# Fitting a minibinder to an SDR oxidoreductase

An exposed leucine sits on a helix of the target, an SDR family NAD(P)-dependent oxidoreductase from Hyphomicrobiales, with charged residues nearby. The candidates here are variants of a 93-residue minibinder covering that site. All structures and binding outcomes are computer predictions, not measurements.

Target sequence: MAGEQKDRVILVTGASRGIGRAALRALAEKGAYVVATARTLEALDGIEAEAKSLGGAATPVACEMSEAGDIDELAALIAHRFSRLDGLFGNAGILGRKQPVGDLPPEDFDAALAINLTANFRLLHRLDPLLRKSAAGRALFVTSGVAWKRHAGWAPYAVSKAALEALVGVYAHEIEGTTVRANLISPGPIRTELRTEAWPEEDPESVPRPEALGPSVLTMLSPGFDQNGVIFDFKSKRYTRCQPPG

Starting binder: GGLDEDRLLADPNYKKLDPETKQLAKQFLRALNAGDVDAVKRLRFQLLVRIMDGNQALYKVMRNIEAMVVEAAKNGDPLFRSPSKFGFFVERR

Predicted structure:
Amino acid sequence: MAGEQKDRVILVTGASRGIGRAALRALAEKGAYVVATARTLEALDGIEAEAKSLGGAATPVACEMSEAGDIDELAALIAHRFSRLDGLFGNAGILGRKQPVGDLPPEDFDAALAINLTANFRLLHRLDPLLRKSAAGRALFVTSGVAWKRHAGWAPYAVSKAALEALVGVYAHEIEGTTVRANLISPGPIRTELRTEAWPEEDPESVPRPEALGPSVLTMLSPGFDQNGVIFDFKSKRYTRCQPPG
Amino acid sequence: GGLDEDRLLADPNYKKLDPETKQLAKQFLRALNAGDVDAVKRLRFQLLVRIMDGNQALYKVMRNIEAMVVEAAKNGDPLFRSPSKFGFFVERR
């Protein structure tokens, strides 16, 4: 069965579980070829067979997001095999340590920025030429309402996601006039391991499963999605932009 | 010490590989055992290109080698104290 993602090459980071794994399944069901990354090959066991059973394809690649060389290698592999990239789902992320700013070890802050922000910059830096070679290159990054709410003790996550929103906004302006679009999705409360880490007392049945995001991720990665530099808030089902200073 | 080459040679997925790919996988394991970071990086890229081209048996071989490195690191092998220098992650919770 031909799908709306047929013949499209989509990179999904953090693909082993949670929202990334759900996105991989949704993309494969619509015929995409997914390059799926996680920190280890073990974490990606079975993903090729799963994507094939759904009507798509997937190749697992181990990639440590904090290692620039791994990101360089990943971009080189995609360029070698496909000569283009049709979609990027920048989903990999960590919560980081929850501590007041005055008590937070600096290395824990740095680690959250490396994974949630710098890795996504390096991906865009290396993949921009490949996205431009697509007839409809689509970049989508996962952000969080915490970037706006700024809960006490959440500096690594809140700061890194706010910075990611700014990065994507800058990139969106740079790609105006091209076929490429770059946007963000704010999933809200979703049943993931990161959510359980953040809220260990929360009943997992009280929040939607990651599969609920599949249709929205598909829409925002589709050739027909023409919005640029927006944030989709899954909870409210609204598209927004970063608020101007002042 | 080091990673057991006989474990690689006995892997049914290794046995399915074409001769050139078999040689690359052996060279990769030997580079790991030699602690030769530059050779490991060069050989890793060549192996990943073949995986990306669709060599599923090679993917499974590399998964086995990953398991060997993780095991060696967890067992305190001095060569694998910092497995990230070879591109491997070992969780340390």

Each candidate makes changes to the incumbent, the best binder so far, and is compared with it.

## Y59R+M68A

Binder Y59 rests against target L41 and P60 and hydrogen-bonds to the L41 backbone, while M68 has no steady target contact. What do arginine and alanine do here?

They bring a large predicted loss, with no reliable bound structure. Alanine might weaken the binder's own fold, but neither change is tested alone.

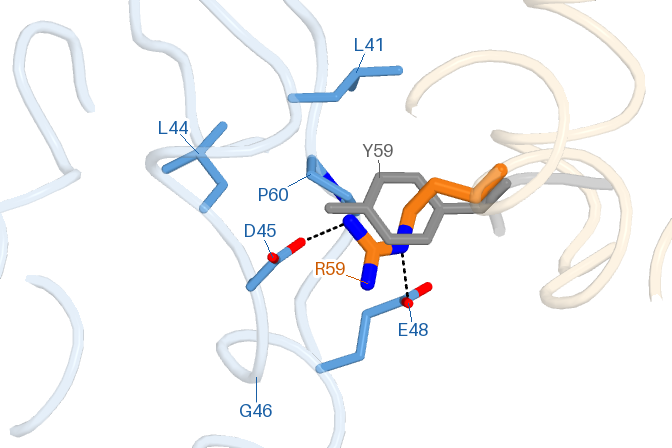
Y59R near target L41, D45 and P60, with the old side chain gray, the new one orange and target residues blue. Each close-up shows one of several predicted models, with close polar atoms joined by dashes; some don't hold up in repeat predictions, and the text doesn't count them.

## L48R+M52Q

Binder L48 and M52 both touch target L77, and M52 also reaches V35, T59 and R81. Can both turn polar?

The candidate is a far poorer predicted binder and cannot be placed confidently. Together, the changes probably strip too much nonpolar cover from this patch.

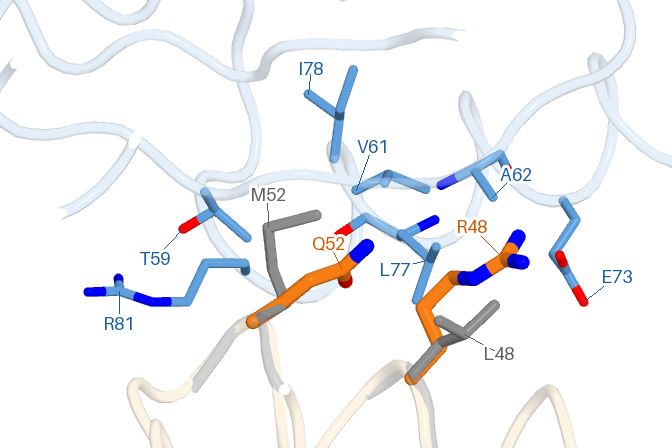
L48R+M52Q laid onto the earlier pose, near target T59, L77 and R81.

## F45N

Can asparagine replace binder F45, whose ring lies against target A76 and L77?

The predicted loss is large, and no dependable pose remains. A small amide probably cannot supply the ring's hydrophobic packing.

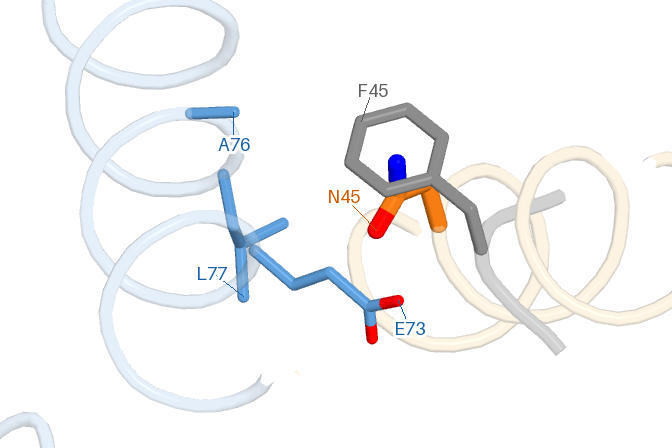
F45N beside target E73, A76 and L77.

## F89H

Binder F89, in a loop, leans on target R39 and T40. How does histidine compare?

It gives a predicted gain and is carried forward. H89 touches target E64 and hydrogen-bonds to D70, suggesting that a polar ring suits these acidic neighbours.

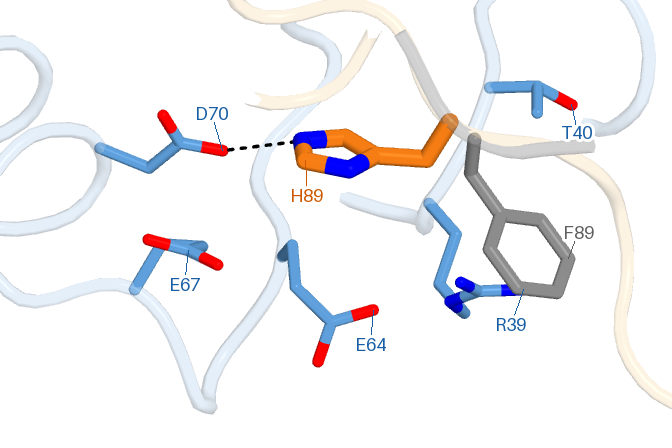
F89H among target R39, T40, E64 and D70.

## M52F+E91P

Binder M52 sits among target V35, T59, L77 and R81, while E91 hydrogen-bonds to target T40. What follows from phenylalanine and proline?

Predicted binding hardly moves, so the incumbent stays. F52 adds target V61 and F82, but hydrogen bonds from binder positions 59 and 91 disappear, perhaps cancelling any benefit.

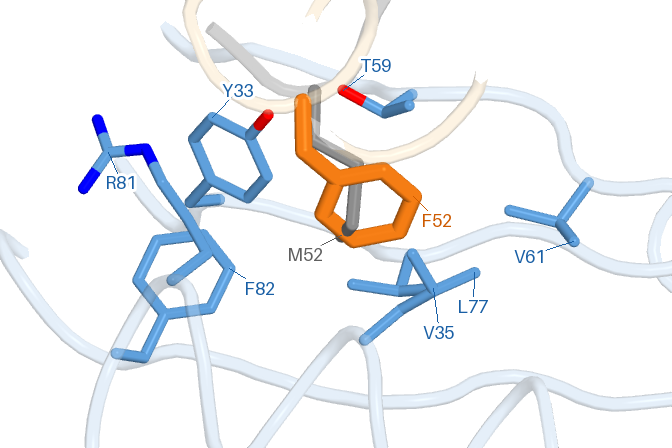
M52F among target V35, V61, L77 and F82.

## L48Q+V90P

Binder L48 contacts target E73 and L77, and V90 makes a backbone hydrogen bond to target R39. How do glutamine and proline fare?

This is a better predicted binder and becomes the incumbent. Q48 touches target V61 and L77 and hydrogen-bonds to the P60 backbone, while P90 only grazes the target. The new bond may help, though the credit cannot be divided.

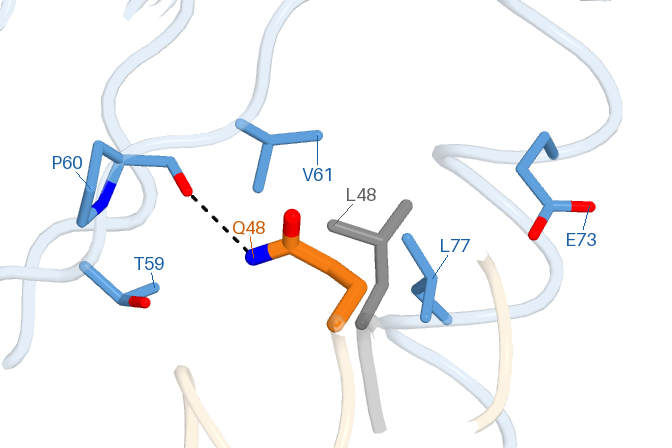
L48Q beside target P60, V61 and L77.

## V49W

What if binder V49, which touches target H80, grows into tryptophan?

A predicted loss follows. W49 additionally reaches target R81, but binder E91 loses a salt bridge to target R39. The bulky ring may shift how the binder sits.

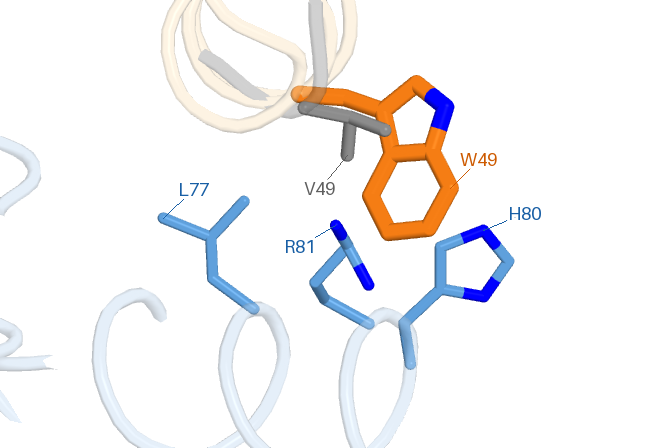
V49W beside target L77, H80 and R81.

## E66K+P90E

Binder E66 hydrogen-bonds to the backbone of target L41 and E42, and P90 brushes target R39 and T40. What happens with lysine and glutamate?

The prediction is level, and neither is kept. K66 forms a salt bridge with target E42 and E90 a backbone hydrogen bond to R39, possibly offsetting the lost bonds.

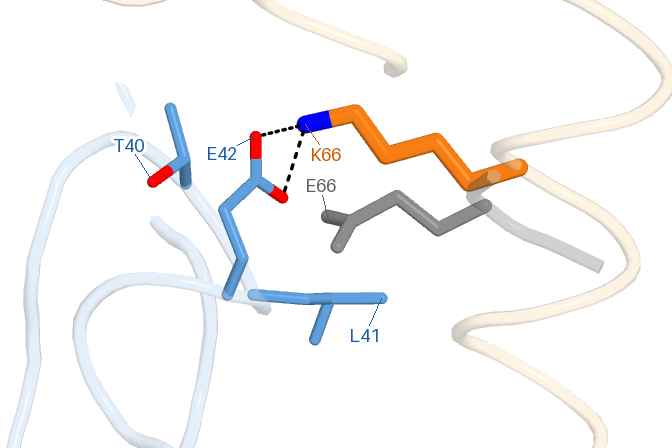
E66K near target T40, L41 and E42.

## F45D+I51V

Binder F45 covers target A76, L77 and H80, while I51 skims T59 and P60. Can aspartate and valine stand in?

The result is a large predicted loss, without a trustworthy pose. As with F45N, losing the ring is the likely cause, although I51V may contribute.

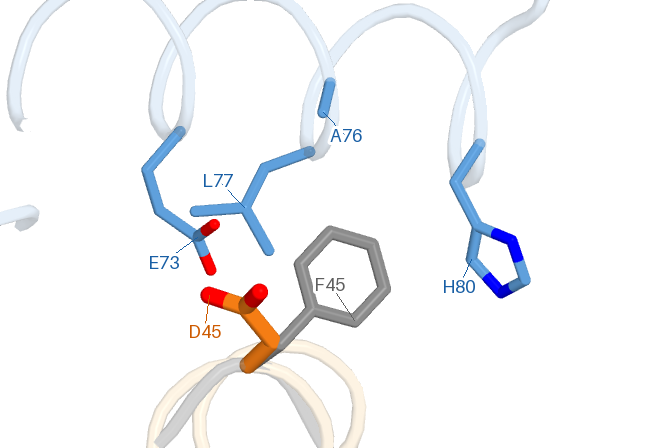
F45D laid onto the earlier pose, near target A76, L77 and H80.

## V49L+Y59R

Binder V49 touches target H80, while Y59 contacts target L41, D45 and P60. What do leucine and arginine make of these positions?

They yield a predicted gain, and both are retained. L49 adds target L77, and R59 forms salt bridges with target D45 and E48 and a hydrogen bond to the L44 backbone. Either could help. The earlier loss with Y59R may therefore reflect M68A or the different surrounding sequence.

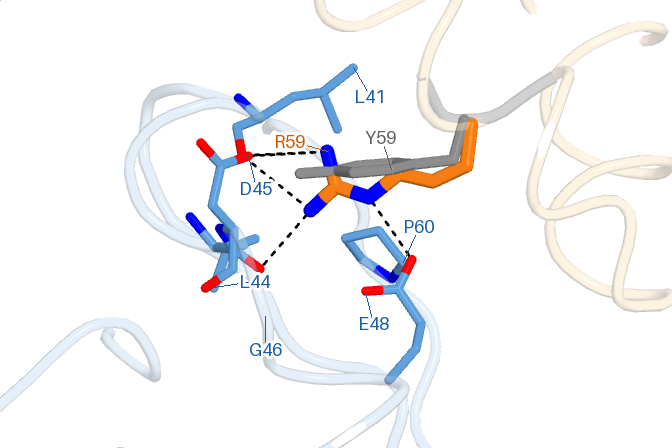
Y59R near target L44, D45 and E48.

## H89K+R92K

Binder H89 hydrogen-bonds to target D70, and R92 pairs with target E64, close to the like-charged R39. Will lysines serve?

They make a poorer predicted binder. K92 finds target E193, but the D70 bond and E64 salt bridge vanish, suggesting that geometry matters alongside charge.

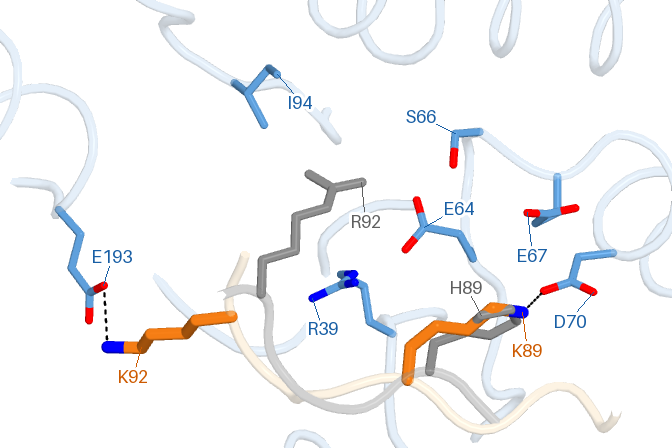
H89K+R92K near target R39, E64, D70 and E193.

## I51G+R92A

Binder I51 scarcely meets target T59 and P60, while R92 pairs with target E64. What does trimming both do?

It produces a large predicted loss. The E64 bridge goes, and binder Q48 and R59 lose bonds too. Glycine may loosen its helix and disturb these neighbours, though its effect is not isolated.

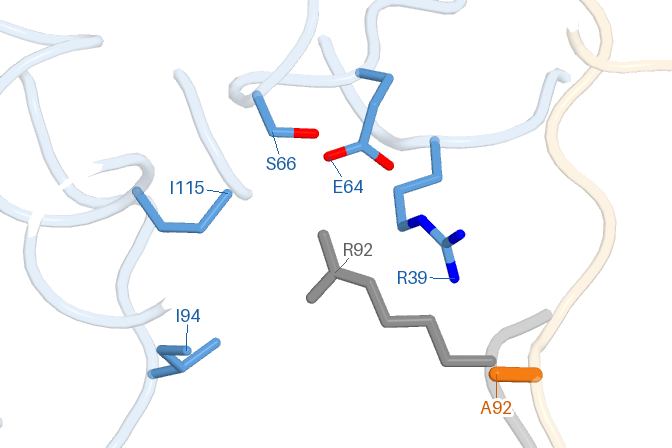
R92A near target R39 and E64.

## M52S+R92V

Binder M52 rests on target T59 and L77, and R92 bridges to target E64. How do serine and valine compare?

The pair is a predicted loss. S52 touches target T59 and R81 but misses L77, and V92 cannot form the salt bridge. Either absence could be responsible.

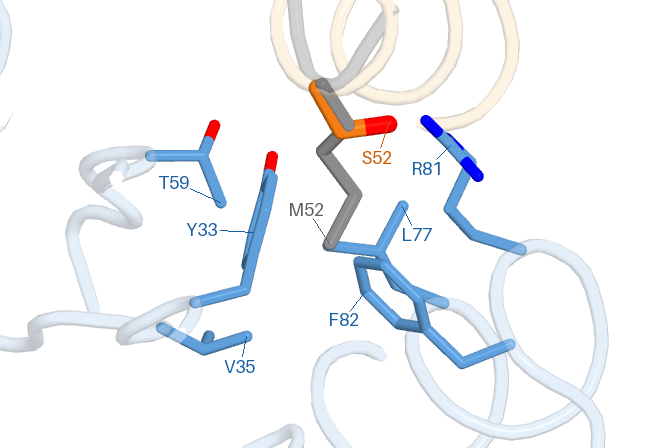
M52S near target T59, L77 and R81.

## K41G+H89Y

Binder K41 grazes target E73, while H89 contacts target E64 and D70. What comes of glycine and tyrosine?

Predicted binding is about the same, and the incumbent remains. Y89 adds contacts with target R39 and E67 and preserves the D70 hydrogen bond, which may be the feature that counts.

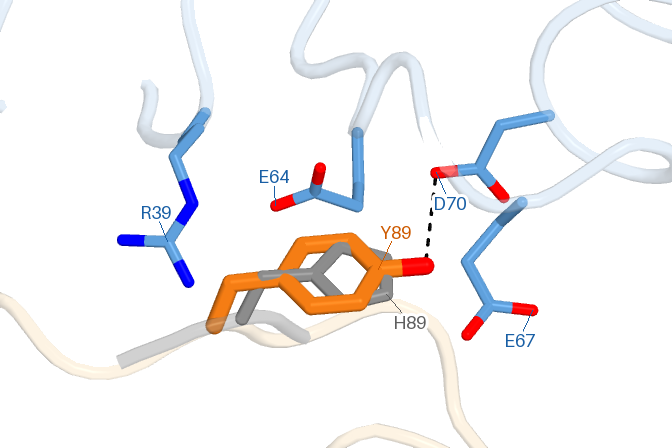
H89Y among target R39, E64, E67 and D70.

## M52Y

Can tyrosine take the place of binder M52 against target T59 and L77?

This is a much poorer predicted binder, despite added contacts with target V35, V61 and R81. The contacts do not explain it. Since phenylalanine is tolerated in an earlier pair, burying the hydroxyl may be the cost.

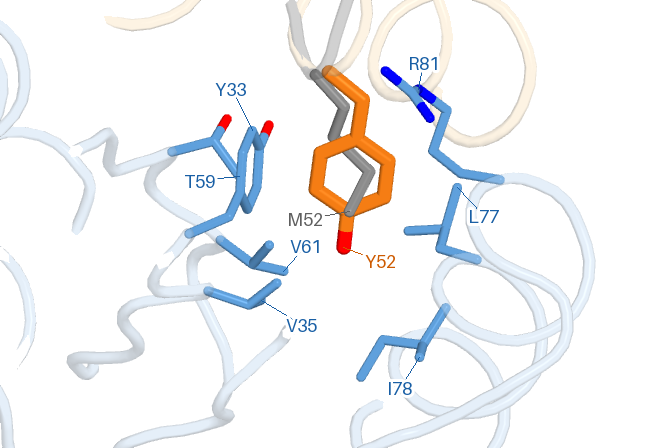
M52Y among target V35, V61, L77 and R81.

## P90E

Binder P90 makes a backbone hydrogen bond to target R39. Does glutamate alter the picture?

The prediction holds steady, and proline stays. E90 keeps that bond, which probably depends little on the side chain.

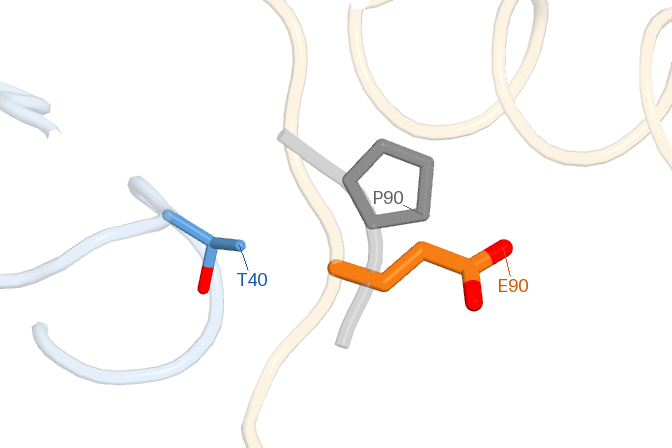
P90E near target T40.

## E91Q

Binder E91 lightly touches target R39 and T40. What if glutamine removes its charge?

Predicted binding is essentially unchanged, so the change is set aside. Q91 only brushes target R39, consistent with a peripheral role.

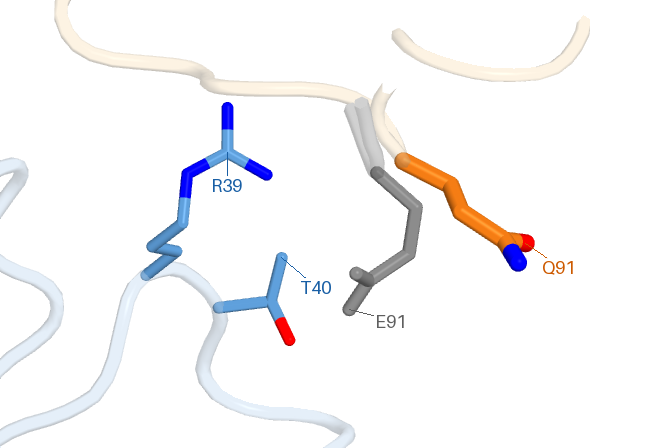
E91Q near target R39 and T40.

## What does this target want from a binder?

The best design carries L48Q+V49L+Y59R+F89H+V90P. It is a far better predicted binder than the start, with a confidently modelled interface.

Final binder: GGLDEDRLLADPNYKKLDPETKQLAKQFLRALNAGDVDAVKRLRFQLQLRIMDGNQALRKVMRNIEAMVVEAAKNGDPLFRSPSKFGFHPERR

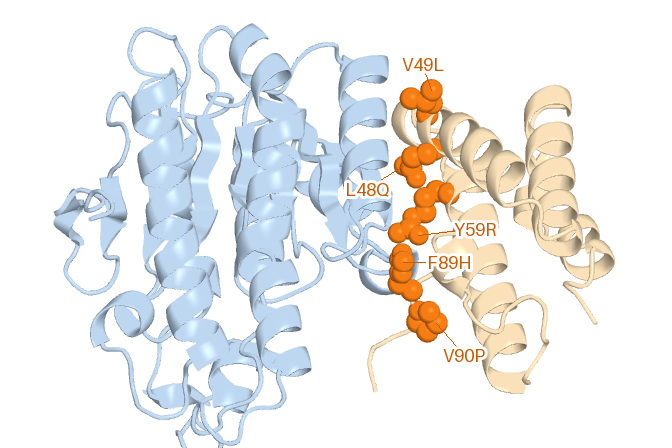
The final complex, with the target pale blue, the binder pale orange and side chains that differ from the start as orange spheres.

The predictions favor hydrophobic cover around target L77, supplied by a phenyl ring at binder position 45, a medium-sized aliphatic chain at 49 and methionine at 52. Beside them, binder Q48 combines packing with a hydrogen bond to the target backbone.

Around this core, they favor matched polar partners. Binder R59 and R63 meet the acidic stretch of target E42, D45 and E48, and binder D53 pairs with target R81. In the binder's loop, a hydrogen-bonding ring at 89 engages target D70, and R92 pairs with target E64. Binder positions 90 and 91 appear permissive.

The predictions disfavor small polar residues at binder position 45, tryptophan at 49 and tyrosine at 52. Paired changes also counsel caution with arginine at 48, glycine at 51, polar residues at 52, alanine at 68, lysine at 89 and replacements of R92.